# Mutations at an antibody interface with a Planctomycetia peptide-binding protein

## The starting design

The starting design is an antibody Fv modelled against a peptide ABC transporter substrate-binding protein from Planctomycetia, possibly a single domain of it. All structures and outcomes here are computed rather than measured, and these computational predictions still await experimental testing.

Target sequence: MVRQISEADWRILRQLEPIARDRFCDRILSEVVGRATDATVGSHERYLAVYRLLEKRDRALSDAFDGLRRSTAFLQLARMRSLGLITEEEFARFSPETRQVVAVFSGDSQA

Starting design: VH: EVQLVESGGGLIQPGGSLRLSCAASGLTLSKYAISWVRQAPGKGLEWVSVLFTPSFMFYAGSVKGRFTISRDNSKNTLYLQMNSLRAEDTAVYYCARSRFEKGMDVWGQGTTVTVSS VL: DIQMTQSPSSLSASVGDRVTITCRASQSVRSYLNWYQQKPGKAPKLLIYAASSLQSGVPSRFSGSGSGTDFTLTISSLQPEDFATYYCQQLYDFPIFTFGPGTKVDIK

Predicted starting complex, target first:
Amino acid sequence: MVRQISEADWRILRQLEPIARDRFCDRILSEVVGRATDATVGSHERYLAVYRLLEKRDRALSDAFDGLRRSTAFLQLARMRSLGLITEEEFARFSPETRQVVAVFSGDSQA
Amino acid sequence: EVQLVESGGGLIQPGGSLRLSCAASGLTLSKYAISWVRQAPGKGLEWVSVLFTPSFMFYAGSVKGRFTISRDNSKNTLYLQMNSLRAEDTAVYYCARSRFEKGMDVWGQGTTVTVSS
Amino acid sequence: DIQMTQSPSSLSASVGDRVTITCRASQSVRSYLNWYQQKPGKAPKLLIYAASSLQSGVPSRFSGSGSGTDFTLTISSLQPEDFATYYCQQLYDFPIFTFGPGTKVDIK
Repeated sequence: MVRQISEADWRILRQLEPIARDRFCDRILSEVVGRATDATVGSHERYLAVYRLLEKRDRALSDAFDGLRRSTAFLQLARMRSLGLITEEEFARFSPETRQVVAVFSGDSQA
Repeated sequence: EVQLVESGGGLIQPGGSLRLSCAASGLTLSKYAISWVRQAPGKGLEWVSVLFTPSFMFYAGSVKGRFTISRDNSKNTLYLQMNSLRAEDTAVYYCARSRFEKGMDVWGQGTTVTVSS
Repeated sequence: DIQMTQSPSSLSASVGDRVTITCRASQSVRSYLNWYQQKPGKAPKLLIYAASSLQSGVPSRFSGSGSGTDFTLTISSLQPEDFATYYCQQLYDFPIFTFGPGTKVDIK
């Protein structure tokens, strides 16, 4: 069995997950409003843009949040972080090992 | 620019040992997950090992217990220590930067290991 | 462990043809799937990441689709330089990264 997230870090992730999901949904809703109210685009085209946007965002939401399990925790945390859904203060709550693994796997410390 | 260069391949007898090196330029290895991937002659790609941190590394079942991945940060170099080599370890060995969202986006040119009597 | 298969194992096609290669995982890998091109004597090159995202510098004739267990790499108009072997790779089974067996594309 491969190494999994610590129980302490798992508990932190479980607490952050619904907050991060709500943040993503807020962002998506803001994008919907932007598409729906773009006066430079006709109403039918705006309707289609909103529909396509929601289809795409639903897949991203599922990849990040559906079926959160200890075995997928590092991947899902990396995904949430890459989407900008976890603040630096929140990320700092994880152990140094978890932060390092997620950071090097994501490569987000690259300038 | 960004390069990975493998070295240390050669001809070795079964049961022997060999250490491969992967020298990086244009990137700091300690900031990334780095994998070894091998390819036997005429065969497909096989993931061998990944290093995330000195305390967080993993191996394919076929090499576990025989191979050790490590890194020397002062030399910006990744190593693969291969012990108890077998004929089926014959392959070209690549190192590759392994990024979650971008996959293996930087590869070395490979180094050839031949294990035969 | 997640088993990866690819179909077909090899194919021959003419320049200009639309080529479709499939990859199947034994269990869902969601969108955590990459595609690589490898030309003879060269290291693999990343083409597609996250099932459908085109890597920078890769021609737009390449596209990827699918999620879960079934994935497709499409070359919309085959070019002579597309002679290569194509590999899929799952990253869902962190930290184990499994490649598919490859699909060899020969240009007539």

Each chain is numbered sequentially, without an antibody numbering scheme. Antibody residues are marked heavy or light, and unmarked residues belong to the target.

The heavy chain sits against the target's C-terminal helix. Heavy F52 packs on V101, V104 and F105, and heavy A33 makes a backbone hydrogen bond with V104. Heavy F100 lies between F105 and a second helix bearing L75, A78 and R79, while heavy E101 forms a salt bridge with R79. Light F94 and light F97 also touch F105, and light Y32 and light R30 hydrogen-bond to the backbone at D63 and D66, respectively.

Each variant is built on, and compared with, the best design so far, called the baseline.

## Heavy F52W

Heavy F52W is strongly disfavored by the calculation. The original phenylalanine, in CDR-H2, covers the hydrophobic patch of V101, V104 and F105. With tryptophan, no reliable pose emerges. The larger ring system may not fit against this helix face, although there are no dependable new contacts to confirm that.

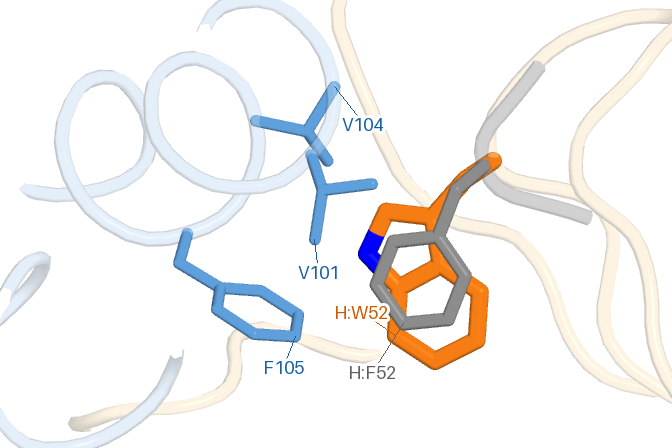
Heavy F52W beside target V101, V104 and F105, with the old side chain gray, the new one orange and target residues blue. These views use one predicted model apiece and draw its polar contacts as dashes; only those that persist from model to model count as bonds in the text.

## Heavy F100T + light Y32N

Predicted binding is reduced by heavy F100T + light Y32N. In CDR-H3, threonine still touches F105 but loses the phenylalanine's backbone hydrogen bond to it and the packing on L75, A78 and R79. In CDR-L1, asparagine bonds to R79 in place of the D63 backbone. The heavy A33 bond to V104 and the light F97 contact with F105 also disappear. A looser hold around F105 is a plausible cause, but the two mutations cannot be separated.

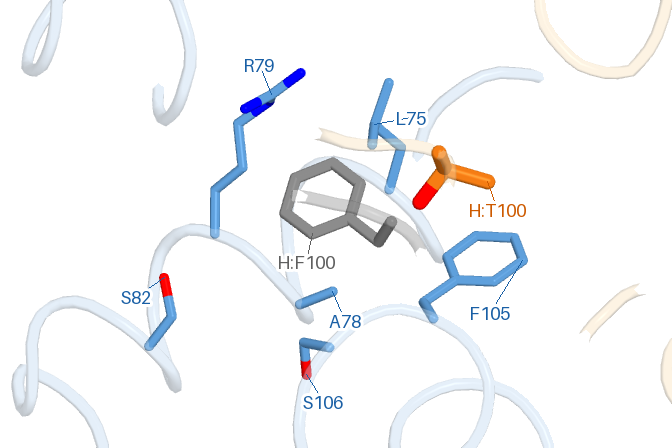
Heavy F100T with target L75, A78, R79 and F105.

## Heavy F56R + heavy F100V

Heavy F56R + heavy F100V is predicted to improve binding and becomes the baseline. In CDR-H2, arginine gives up packing on R3 and F74, stays against E97 and V101, and adds a salt bridge with E97. Valine loses L75 but retains A78, R79 and F105, including the backbone bond. Light Y92 now packs on L75, and light S31 gains a hydrogen bond to D63.

Valine is about the size of threonine but has no hydroxyl, which may suit these largely nonpolar surroundings. The two substitutions come with different partner mutations, however, so the comparison is only suggestive.

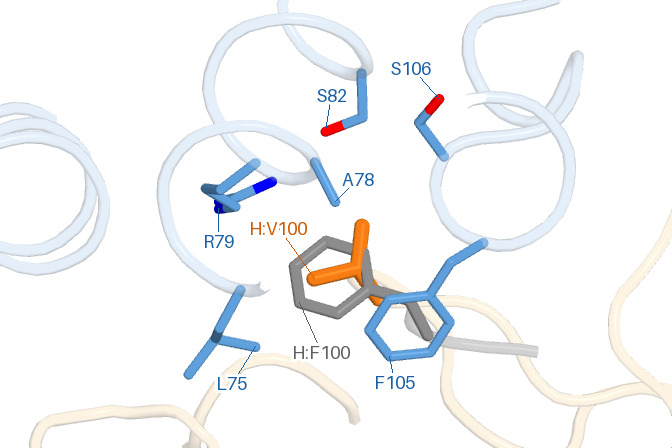
Heavy F100V with target L75, A78, R79 and F105.

## Light Y32H + light F94L

The calculation strongly disfavors light Y32H + light F94L. In the baseline, the tyrosine bonds to the D63 backbone and packs on D63 and L75, while the CDR-L3 phenylalanine meets F74 and F105. The variant cannot be placed with confidence. Histidine's shorter reach and leucine's lack of an aromatic ring could each contribute.

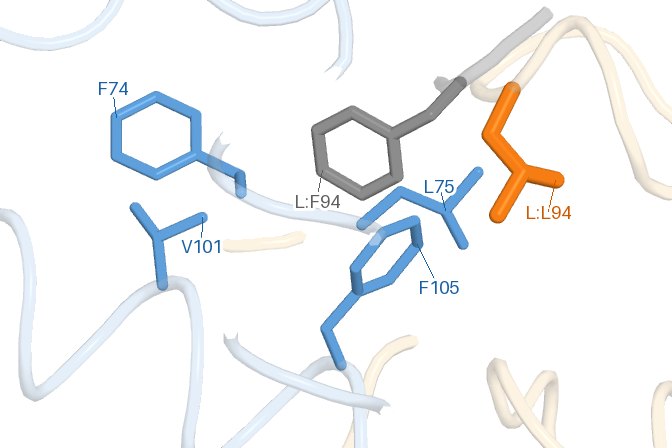
Light F94L with target F74, L75, V101 and F105.

## Heavy K31V

With heavy K31V, predicted binding is sharply reduced. The CDR-H1 lysine only grazes A103, V104 and D108, yet the valine variant has no trustworthy pose. Such marginal contacts do not explain the result. Lost attraction to D108 or a change in loop shape is possible.

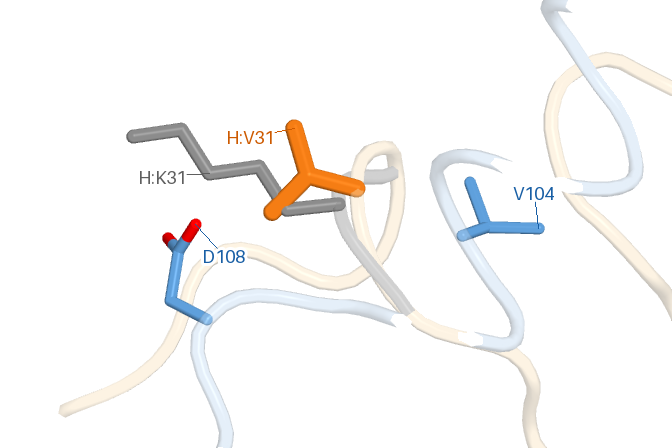
Heavy K31V, laid onto the earlier design's pose, near target V104 and D108.

## Heavy F52Y + heavy T53H

Heavy F52Y + heavy T53H is predicted to impair binding severely. The original residues pack side by side, phenylalanine on V101, V104 and F105 and threonine on Q100. The variant's placement is uncertain. Tyrosine would bring a hydroxyl to a nonpolar patch and histidine would add bulk next to it, but neither effect is isolated.

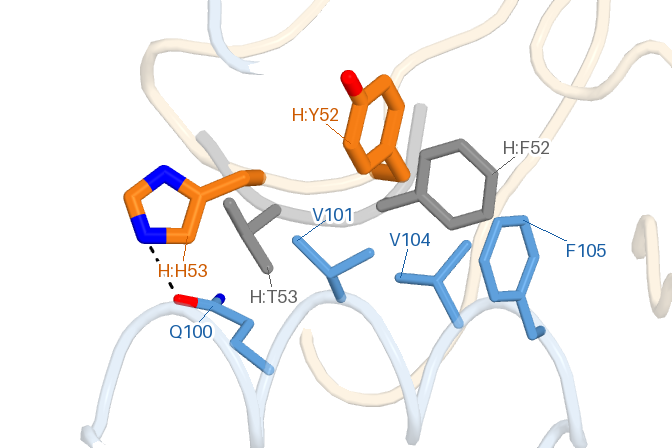
Heavy F52Y + heavy T53H with target Q100, V101, V104 and F105.

## Heavy F52W + light Y32L

Predicted binding falls steeply for heavy F52W + light Y32L, and no dependable complex forms in the model. Leucine cannot supply the tyrosine hydroxyl that presumably bonds to the D63 backbone. Because heavy F52W was already strongly disfavored in the starting design, this variant says little about leucine itself.

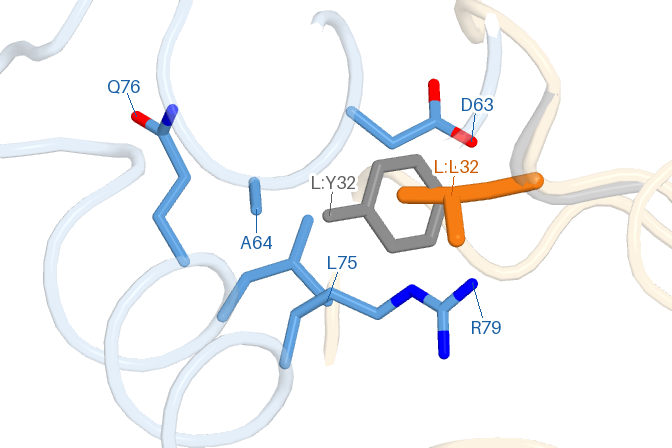
Light Y32L, laid onto the earlier design's pose, near target D63, L75 and R79.

## Light F97W

Light F97W is heavily disfavored by the calculation. This CDR-L3 phenylalanine is one of the rings surrounding F105, and the tryptophan variant yields no credible pose. The position lies near the junction of the heavy and light chains, where extra bulk could distort the pocket that receives F105.

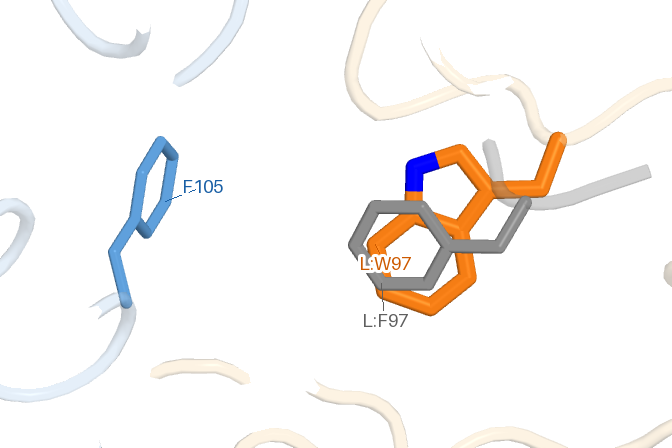
Light F97W beside target F105.

## Heavy F52T

Heavy F52T greatly reduces predicted binding. The calculation does not settle on a pose, so no replacement contacts can be described. A short, partly polar side chain probably cannot span V101, V104 and F105. Together with the tryptophan result, this suggests that the site needs a closely matched shape.

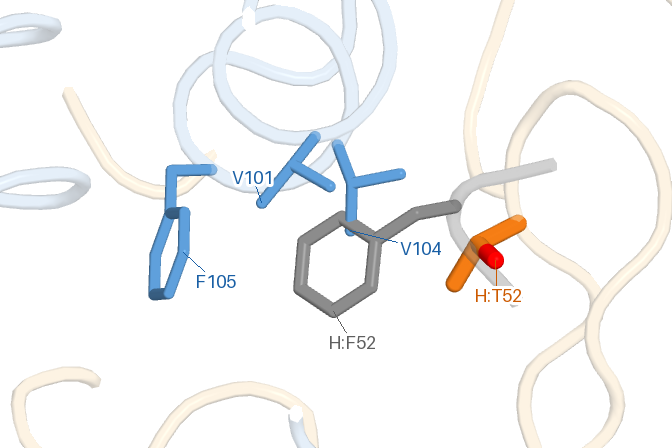
Heavy F52T with target V101, V104 and F105.

## Heavy F52G + light S53G

For heavy F52G + light S53G, predicted binding is again much reduced, with no reliable placement. The first mutation removes the ring from the V101, V104 and F105 patch. The second removes a CDR-L2 serine that merely brushes K56. The missing ring is the likelier cause, although either glycine could also loosen its loop.

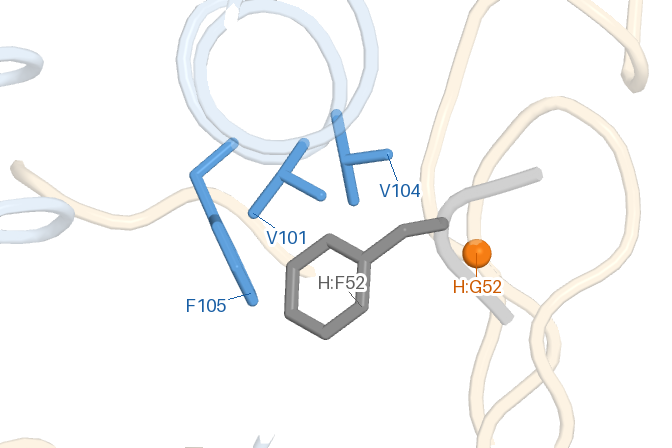
Heavy F52G with target V101, V104 and F105.

## Heavy F52Q

Heavy F52Q is predicted to impair binding. Glutamine keeps contact with F105 but loses V101 and V104, and the pose shifts. Heavy A33 no longer bonds to V104, light Y32 releases the D63 backbone, and heavy V100 trades A78 for L75. Heavy R56 gains a bond to the V2 backbone and heavy R99 packs on G107, apparently without compensating.

The penalty is smaller than for the other substitutions here. Glutamine may be long and flexible enough to fill part of the site, without matching a flat hydrophobic ring.

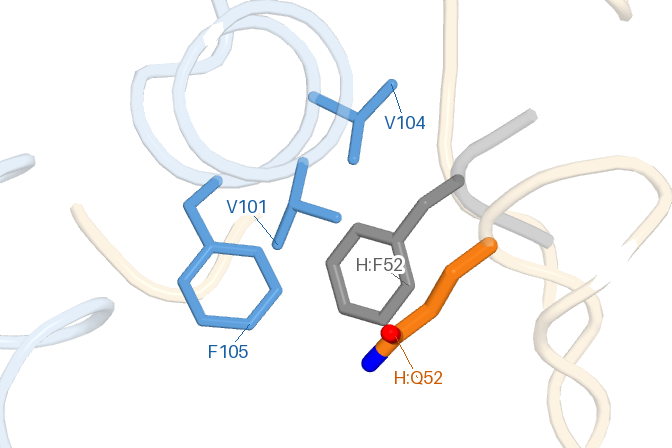
Heavy F52Q with target V101, V104 and F105.

## Light Y32R

The calculation disfavors light Y32R by a wide margin, and the variant has no convincing pose. Arginine might seem a good partner for acidic D63, but the tyrosine bonds to that residue's backbone and also packs on D63 and L75. Its combination of ring and hydroxyl appears hard to replace, consistent with the paired variants carrying asparagine, histidine or leucine.

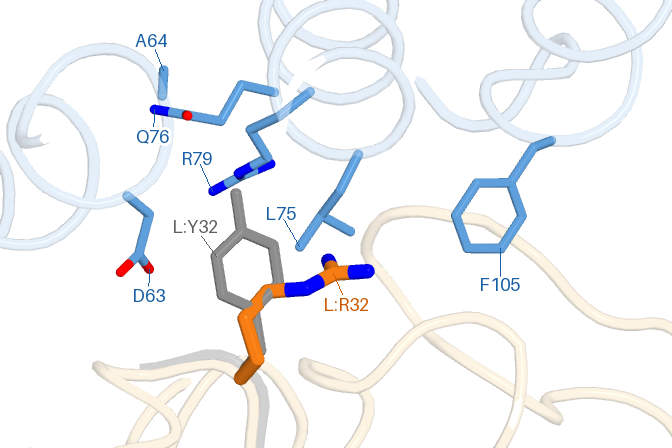
Light Y32R, laid onto the earlier design's pose, near target D63, L75 and R79.

## Light Y92F

Predicted binding is improved by light Y92F, which joins the baseline. The CDR-L3 tyrosine hydrogen-bonds to R69 and packs on T72 and L75. Phenylalanine loses the bond and keeps the packing. The ring therefore seems to be the useful part, and the bond to R69 may not repay the cost of taking a hydroxyl away from water.

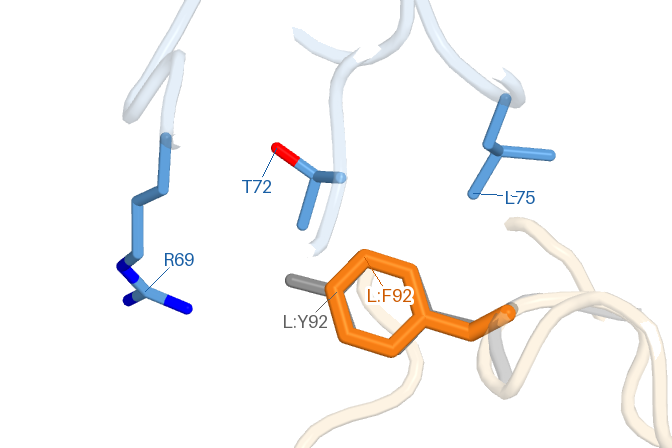
Light Y92F with target R69, T72 and L75.

## Heavy S55T + light P95Q

Heavy S55T + light P95Q is predicted to impair binding greatly. The CDR-H2 position remains peripheral, with serine skimming M1 and threonine skimming R3 and E97. In CDR-L3, proline packs on R3, whereas glutamine packs on V2.

The pose shifts, costing heavy A33 its bond and packing with V104 and heavy F52 its contact with V101. Heavy R99 gains G107, and heavy E101 gains packing on A78 and a backbone bond with F105. Removing proline may relax the loop that positions light F94 and light F97, though the threonine could also contribute.

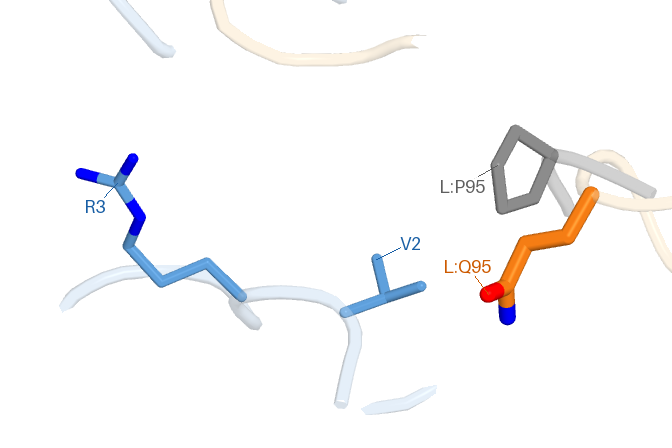
Light P95Q beside target V2 and R3.

## Heavy E101T + light R30N

Predicted binding is much reduced with heavy E101T + light R30N, and the pose is unresolved. Threonine cannot maintain the glutamate's salt bridge with R79. The CDR-L1 arginine bonds to the backbone of D66 and G67, which asparagine may be too short to reach. Any relief from moving a positive charge away from R69 appears insufficient, and the penalty cannot be assigned to one mutation.

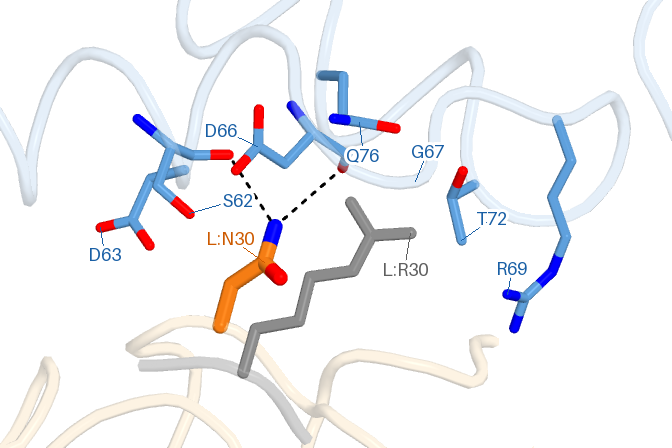
Light R30N with target D63, D66, G67 and R69.

## Heavy R56F + light S52T

Heavy R56F + light S52T is favored by the calculation and is carried forward. The heavy-chain arginine, which in this baseline packs on E97 and V101 without its earlier salt bridge, reverts to a phenylalanine packing on R3 and V101. In CDR-L2, threonine packs on R59 where serine made a hydrogen bond. Heavy T53 gains V101 and light P95 gains V2, while heavy A33 loses its packing on V104.

Added nonpolar contact may explain the gain, but neither mutation is tested alone. The reversion does show that a favored design can do without the arginine.

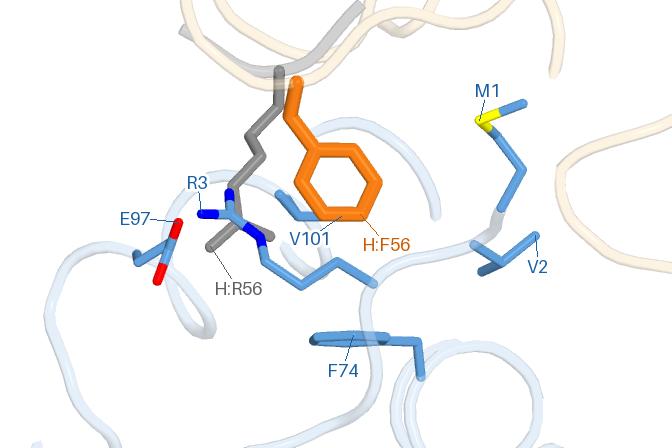
Heavy R56F with target V2, R3, E97 and V101.

## The final design

The best design overall differs from the start by heavy F100V + light S52T + light Y92F. Its predicted binding is greatly improved, and its interface is modelled with confidence.

Final design: VH: EVQLVESGGGLIQPGGSLRLSCAASGLTLSKYAISWVRQAPGKGLEWVSVLFTPSFMFYAGSVKGRFTISRDNSKNTLYLQMNSLRAEDTAVYYCARSRVEKGMDVWGQGTTVTVSS VL: DIQMTQSPSSLSASVGDRVTITCRASQSVRSYLNWYQQKPGKAPKLLIYAATSLQSGVPSRFSGSGSGTDFTLTISSLQPEDFATYYCQQLFDFPIFTFGPGTKVDIK

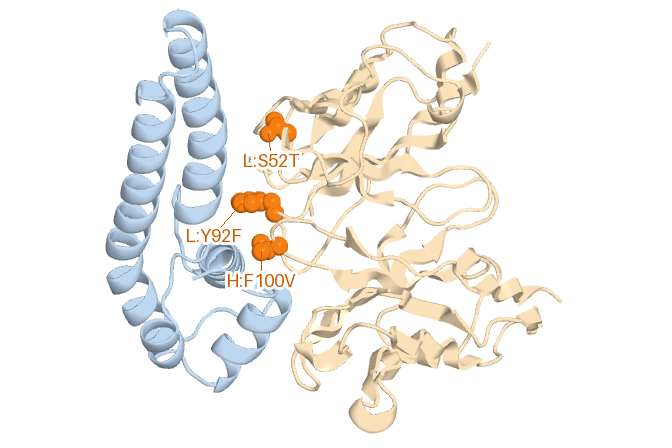
The whole final complex, with the target pale blue, the antibody pale orange and side chains that differ from the start as orange spheres.

## What the target wants from a binder

The predictions favor a close hydrophobic fit around V101, V104 and F105. Heavy F52 and light F97 do best as phenylalanine, each supported by single mutations, and light F94 adds another ring against F105. Backbone bonds from heavy A33 to V104 and from heavy V100 to F105 appear to hold this helix in place. Compact valine serves at heavy position 100, while a phenylalanine at light position 92 suits T72 and L75.

Around this core, the calculation favors tyrosine at light position 32, bonded to the D63 backbone, and retention of heavy K31. Paired variants give less direct support to an acidic heavy E101 opposite R79, a long light R30 reaching the D66 and G67 backbone, proline at light position 95, and packing by heavy F56 and light T52.

The predictions argue against enlarging the rings at heavy position 52 or light position 97, making heavy position 52 smaller or polar, and exchanging light Y32 for a positive charge. They also caution against counting on new polar contacts when the pose shifts and the hold on V101 and V104 is lost.